A binder for this site had to satisfy mixed chemistry: a largely helical surface where acidic side chains and glutamines lay beside exposed hydrophobic residues. The target was a dehydrogenase from Clostridiales Family XVII. Incertae Sedis, possibly a single domain of it, and the binder was a nanobody. Structures and binding changes alike were computed, not measured at the bench.

Target sequence: MIAIARLADEARAEQMGQLFQTLLGLPPEQQREQMQALIGQMAEQATDAEYLALCRTNMTLAAQLPEPVLQGFLDLRRQAVAALPAAWQERDQRLLMEAFRTLPESVQAPIGRVMGL

Starting nanobody: QVQLQESGGGLVQAGGSLRLSCAASGTLLIIIRMGWYRQAPGKEREFVATITLSERTKYADSVKGRFTISRDNAKNTVYLQMNSLKPEDTAVYYCAVKAFEITGNNKLTEYWGQGTQVTVSS

The predicted pose of the binder on its target:
């Protein structure tokens, strides 16, 4: 995950896109478990710049999902983060919002509708 | 099944403008990158422009300052605004999209349109 954060934007999107497709093909319980492992690795090992890069790319991909699928994805992500140490939850919340603010309206709008922002 | 439909080609006088469109259709499609390529008769296909999900753009040197690529993520559509057209811009213009379907077996794949003719008369 961390090495992917260091790639150029297009290469990062390509590799995260393939990971995203694999993740969405799993049963929900396994999706949550994989998200928990990946976000935990990010929270433990990534710099803020690396964390932000991954969040921006992930939101940009997720914003293309149909709204019911996006809702389910974000609900599972929330559950996965809730299982992490409190300090990592706080880091995720801060960096997720920072990344969100840097994204174009075409990404912000669908995510904001689902998250009530 | 992913399909690409180009439109907006045609005949225009030198110095004129055209706007190409390419709509990607498919069920549960996630698009990574969209772009335009062109092929003149007897020549190899050449890069024109690409745009990423985050709207970062790249252009061939021959079109910089004259062409503008943009996209509408909600419609899965990419556009190419072509200004100050020259006879050497005459070619078939192809849309290219790198994407995957959420529920498909197919990995991340590059899809190509059938092309739209652009002819610039002197």
């Amino acid at each position: 995950m961390i090495a992917i954060a260091r790639l150029a934007d297009e290469a990062r999107a390509e590799q995260m896109g393939q990971l995203f497709q694999t993740l969405l093909g799993l049963p929900p319980e396994q999706q949550r478990e994989q998200m928990q492992a990946l976000i935990g690795q990010m929270a433990e090992q990534a710099t803020d710049a690396e964390y932000l890069a991954l969040c921006r790319t992930n939101m940009t991909l997720a914003a293309q999902l149909p709204e019911p699928v996006l809702q389910g994805f974000l609900d599972l992500r929330r559950q996965a983060v809730a299982a992490l140490p409190a300090a990592w939850q706080e880091r995720d919340q801060r960096l997720l919002m920072e990344a969100f603010r840097t994204l174009p309206e075409s990404v912000q709008a669908p995510i904001g509708r689902v998250m009530g922002l | 099944q992913v399909q690409l439909q180009e439109s907006g080609g045609g005949l225009v006088q030198a110095g004129g403008s055209l706007r190409l469109s390419c709509a990607a259709s498919g069920t549960l499609l996630i698009i990574i990158r969209m772009g335009w390529y062109r092929q003149a008769p007897g020549k190899e296909r050449e890069f024109v422009a690409t745009i990423t999900l985050s709207e970062r753009t790249k252009y061939a040197d021959s079109v910089k300052g004259r062409f503008t690529i943009s996209r509408d993520n909600a419609k899965n559509t990419v556009y190419l605004q072509m200004n100050s057209l020259k006879p050497e811009d005459t070619a078939v213009y192809y849309c290219a999209v790198k994407a995957f379907e959420i529920t498909g077996n197919n990995k991340l794949t590059e899809y190509w349109g059938q092309g739209t003719q652009v002819t610039v008369s002197s």

Residues are numbered sequentially along each chain, not by an antibody scheme. In the starting model, the binder's CDR1 lay across the target's E10, A13, E14, Q64 and P66, while CDR2 reached D9, T60 and L61, and CDR3 ran from E14 to L24 and touched L65. Binder residues R56, R33 and K98 formed salt bridges with the target's D9, E10 and E14, respectively. Each variant was made from, and compared with, the best design so far, called the incumbent.

I32L/R33K/N105D/L108E greatly reduced predicted binding. No reliable pose emerged, so the new contacts were unknown. Binder L108 had rested against the target's E14 and Q18, and a glutamate there may have been repelled by E14, although any of the mutations could have contributed.

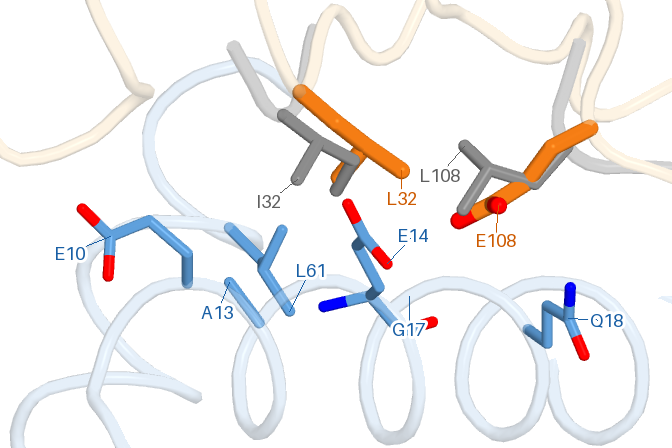
I32L and L108E near target E10, A13, E14 and Q18, with old side chains gray, new ones orange and target residues blue. Throughout, dashed lines are the polar contacts of just the one model drawn; the discussion ignores those that don't recur across predictions.

R56I/K98R/F100V/L108V improved predicted binding and became the incumbent. Binder R98 preserved the salt bridge to target E14, V100 packed against Q21, and V108 kept the leucine's contacts while adding a backbone hydrogen bond to Q18. Smaller side chains may have let CDR3 settle closer to the helix. I56 gave up the salt bridge to target D9, which evidently was not essential.

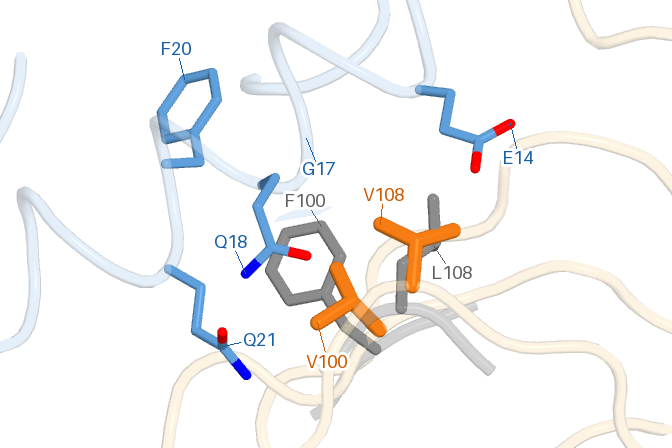
L108V and F100V beside target E14, G17, Q18 and Q21.

L29Y/V108Y ranked far lower. Binder position 29 only grazed target Q64 with either residue, but Y108 lost the valine's packing on target E14 and Q18 and its backbone hydrogen bond. The ring was perhaps too bulky to lie against the helix.

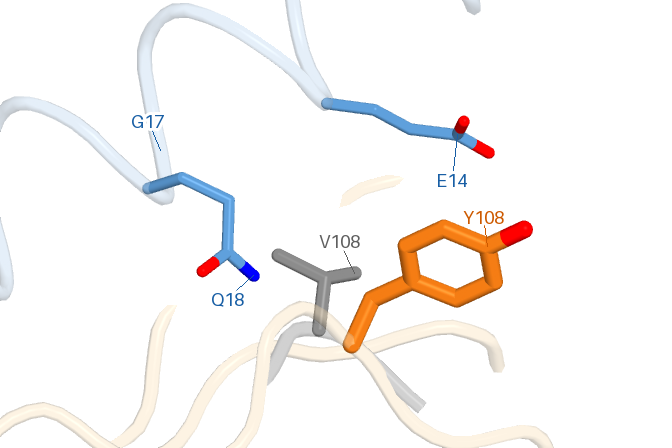
V108Y beside target E14, G17 and Q18.

I102L, in CDR3, strengthened the modelled interaction and was carried forward. Both isomers packed against the target's F20, Q21 and L24, so the contacts did not explain the gain. Leucine branches farther from the backbone and may simply have fitted this mostly nonpolar patch better.

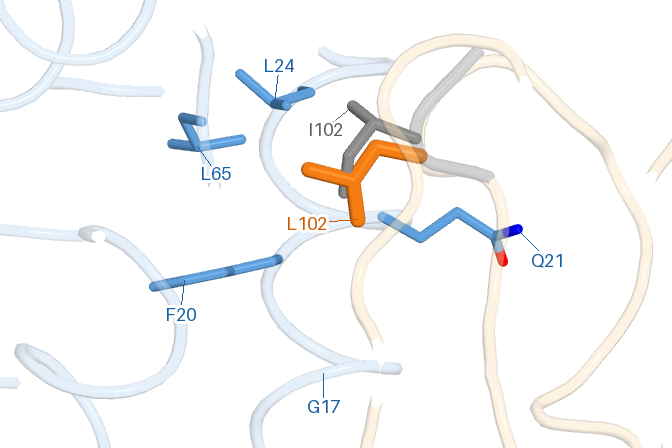
I102L among target F20, Q21, L24 and L65.

L102D/N106Q was expected to reduce affinity sharply. Binder Q106 found hydrogen bonds to target Q18 and T22, but D102 abandoned F20 and L24 and scarcely reached Q21. The new polar contacts apparently could not pay for replacing hydrophobic packing with a carboxylate, which is costly to remove from water.

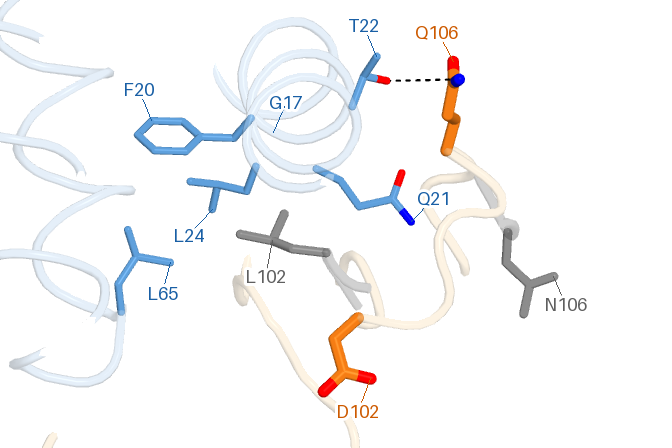
L102D and N106Q near target F20, Q21, T22 and L24.

L53A/K107G ranked higher and became the incumbent. In CDR2, alanine surrendered most of the leucine's packing on target T60 and Q64, while binder I56 came to rest on D9. In CDR3, G107 traded the lysine's packing on target Q18 for a backbone hydrogen bond to Q21, although binder N106 and V108 lost theirs. Trimming side chains may have let the loops reseat, but neither mutation was tested alone.

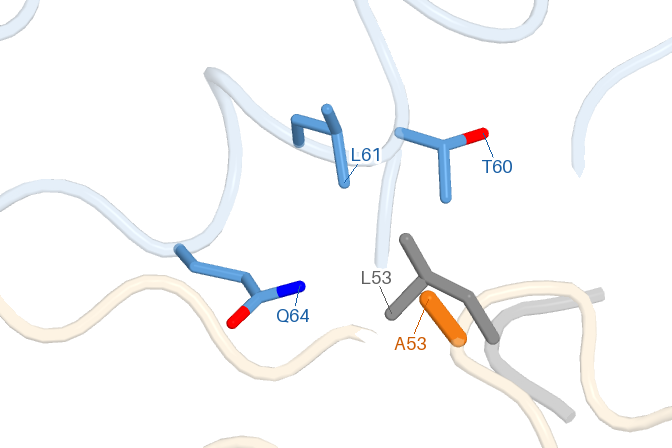
L53A facing target T60, L61 and Q64.

With I32G/V100Y, predicted binding fell steeply, and the model could not place the binder with confidence. Glycine removed the side chain that had covered target A13 and E14, while tyrosine added bulk where valine had sat against G17 and Q21. Either a cavity or crowding could have been responsible.

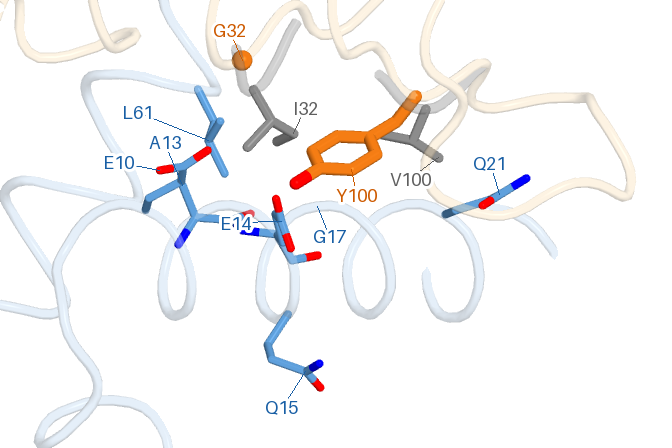
V100Y and I32G near target A13, E14, G17 and Q21.

T52V/N105I was predicted to be helpful, and both mutations were kept. Binder T52 had hardly reached target E10, whereas valine, similar in shape but with a methyl replacing the hydroxyl, packed against it. Even glutamate offers nonpolar carbons to pack on. Position 105 stayed at the fringe of target Q21, making V52 the more visible, though unproven, source of the gain.

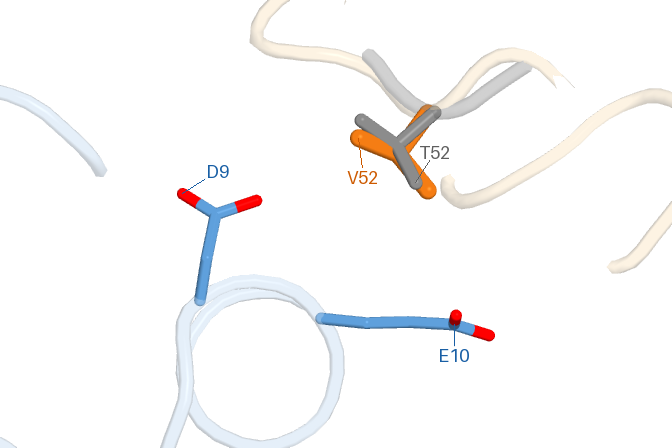
T52V beside target D9 and E10.

L29F/I31G/R33L/V52T made the modelled interaction much weaker. Binder L33 still packed on target E10 but could not form the salt bridge, and T52 exchanged packing on E10 for a hydrogen bond to D9. G31 retained the backbone hydrogen bond to target Q64, and F29 remained peripheral. The lost charge pair was a plausible cause among several.

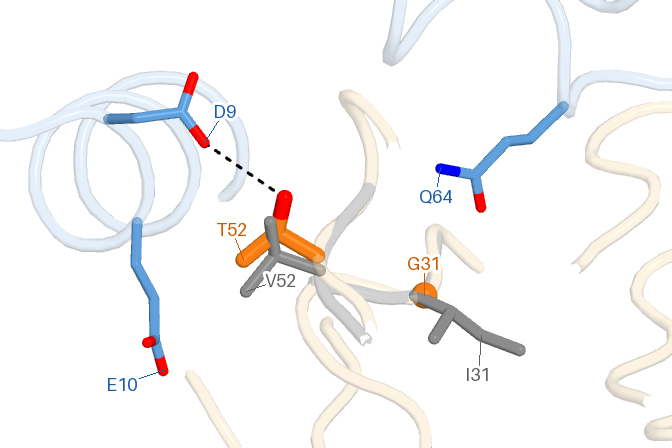
V52T and I31G near target D9, E10 and Q64.

R33H reduced predicted binding. Histidine packed against target E10 and hydrogen-bonded to it, but the salt bridge was gone. Because this mutation came alone, it suggested that a short, mostly neutral side chain was an inadequate substitute for a long cation.

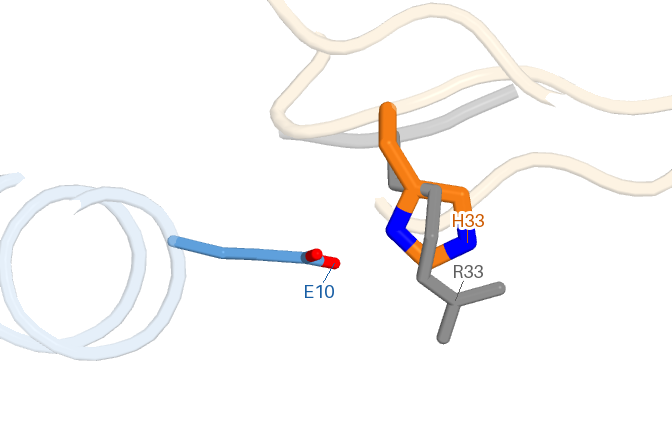
R33H facing target E10.

V100R/L102Y was predicted to be very harmful. Binder R100 hydrogen-bonded to target Q21 but lost the packing on G17, and Y102 left F20 and Q21 for L65, P66 and V69. In CDR1, I30 lost target L61 and L65, and L28 lost V69. The larger side chains seemed to have displaced neighbouring contacts.

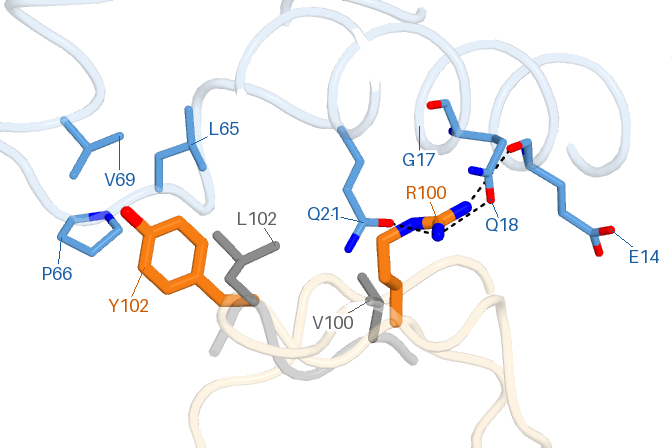
L102Y and V100R near target G17, Q21, L65, P66 and V69, with the old binder laid onto the new pose.

L29G/I32V ranked far below the incumbent. One carbon shorter than isoleucine, binder V32 still covered target A13 and E14 but no longer reached L61. Binder L28 also came away from target P66 and V69, perhaps because the neighbouring glycine loosened CDR1.

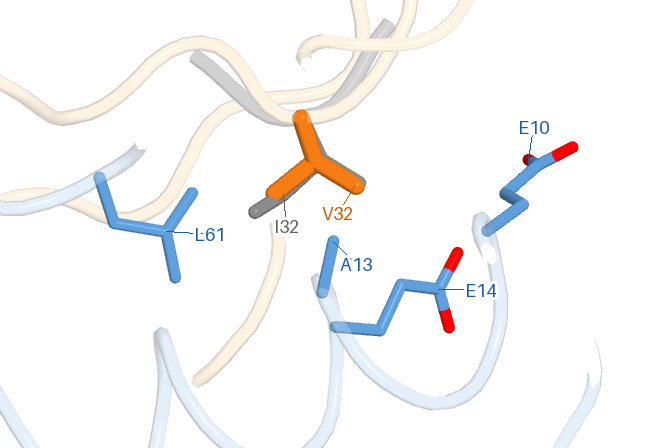
I32V near target A13, E14 and L61.

L29V left predicted binding essentially unchanged and was not adopted. Like leucine, valine merely brushed target Q64, consistent with a binder position that contributed little direct contact.

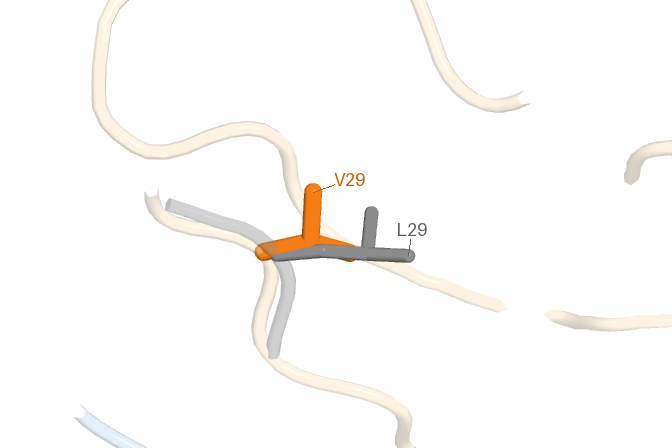
L29V, with no target residue close enough to be drawn.

R33W/V52N/G104T/G107S was expected to lower affinity greatly. At target E10, binder W33 offered a hydrogen bond in place of the salt bridge and packing, and N52 made no stable contact. At target Q21, T104 kept its backbone hydrogen bond, but S107 did not. Two separate parts of the interface had thus lost contacts together.

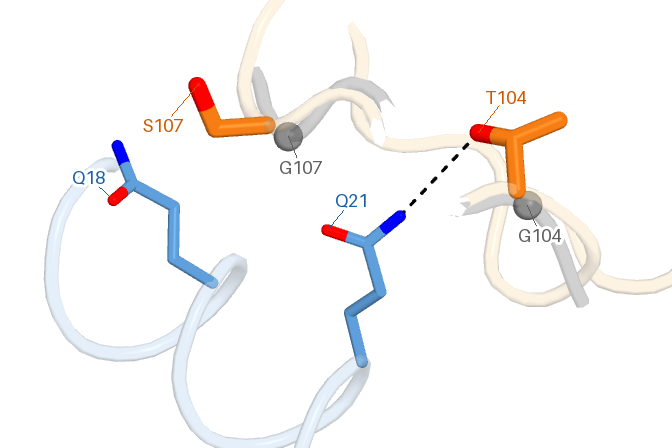
G107S and G104T beside target Q18 and Q21.

For L28R/I32H, predicted binding was much reduced. Binder R28 held on to target V69 but lost P66, and H32 kept E14 but lost A13 and L61. Both polar replacements gave up nonpolar partners, suggesting that aliphatic residues suited these CDR1 positions better.

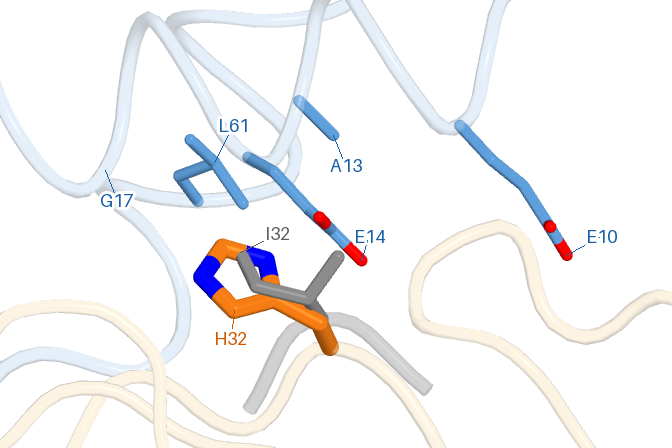
I32H near target A13, E14 and L61.

R33K/E101Q was predicted to be harmless, ranking about level with the incumbent, which was retained. Lysine reproduced arginine's packing and salt bridge at target E10, so R33K was unlikely to explain by itself the earlier result with I32L/R33K/N105D/L108E. Binder position 101 bonded to target Q21 through its backbone, which glutamine did equally well.

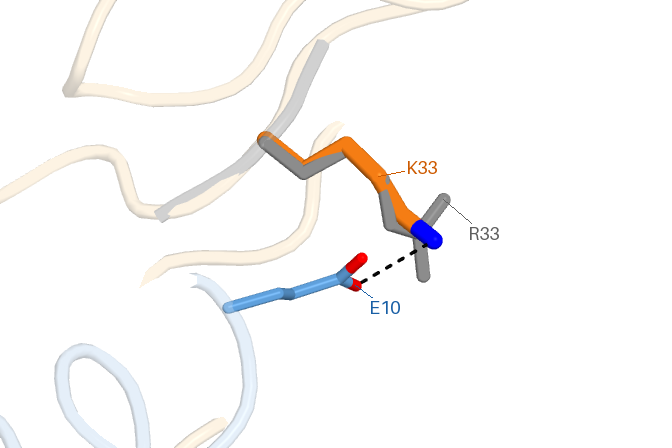
R33K facing target E10.

I56K/V100N weakened the modelled interaction. Binder K56 restored a salt bridge to target D9, but S54 lost its hydrogen bond to that residue. N100 kept the packing on target Q21 and replaced packing on G17 with a hydrogen bond to its backbone. These polar contacts may not have repaid the cost of shedding water.

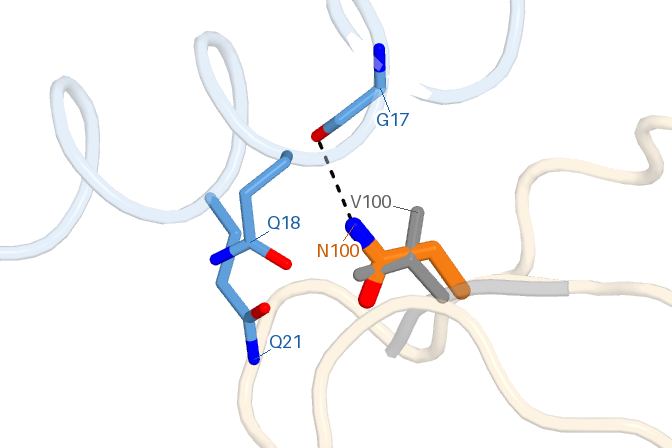
V100N beside target G17, Q18 and Q21.

I30V/L102M/G104L/G107L ranked much lower. Binder V30 kept target L61 but lost Q64 and L65, and L107 lost the backbone hydrogen bond to Q21. M102 still packed on target F20 and Q21 and also reached L24, while L104 kept its backbone bond. The contacts therefore pointed toward positions 30 and 107, without separating them.

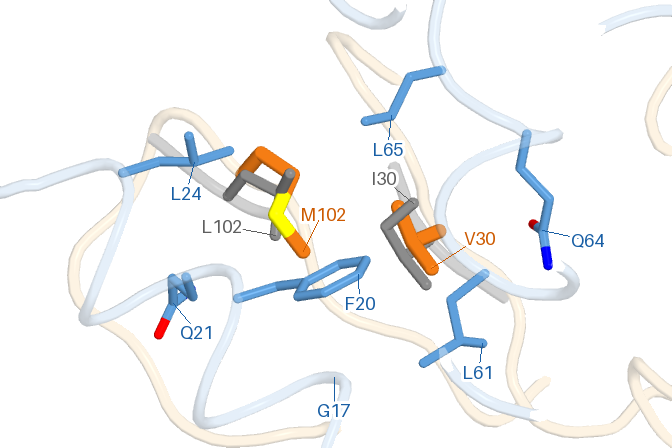
L102M and I30V among target F20, Q21, L24, L61, Q64 and L65.

The best design overall carried T52V/L53A/R56I/K98R/F100V/I102L/N105I/K107G/L108V. It ranked far higher than the starting nanobody, and its interface was predicted with confidence.

Final nanobody: QVQLQESGGGLVQAGGSLRLSCAASGTLLIIIRMGWYRQAPGKEREFVATIVASEITKYADSVKGRFTISRDNAKNTVYLQMNSLKPEDTAVYYCAVRAVELTGINGVTEYWGQGTQVTVSS

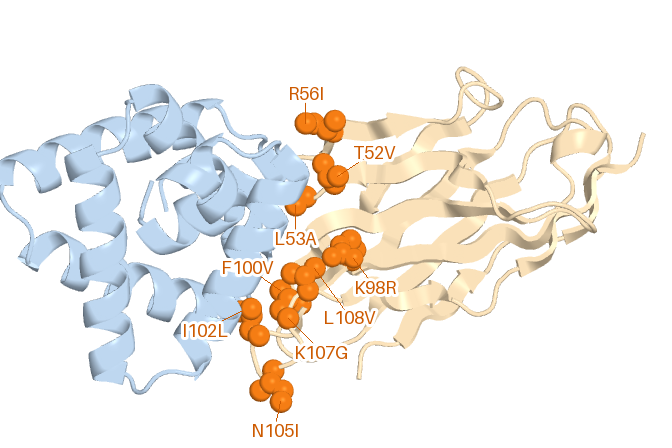
The final complex, with the target pale blue, the binder pale orange and side chains that differ from the start as orange spheres.

For this target, the predictions favored aliphatic packing supported by well-placed cations. Binder position 33 needed arginine or lysine opposite target E10, and position 98 held a cation opposite E14 in every incumbent, whereas a salt bridge to D9 was dispensable. In CDR1, the favored arrangement placed L28 on target P66 and V69, I30 on L61, Q64 and L65, and I32 on A13, E14 and L61. Leucine at binder position 102 suited target F20 and Q21, and compact valines at 52, 100 and 108 lay against E10, G17 and E14, respectively. Backbone hydrogen bonds joined binder position 31 to target Q64, and positions 101, 104 and 107 to Q21, with glycine preferred at 107.

The predictions argued against a neutral residue at binder position 33. Mostly from combined mutations, and so less firmly, they also argued against shortening I30 or I32, placing bulky rings at 100, 102 or 108, and exchanging hydrophobic packing for polar or charged side chains, even where a new hydrogen bond resulted.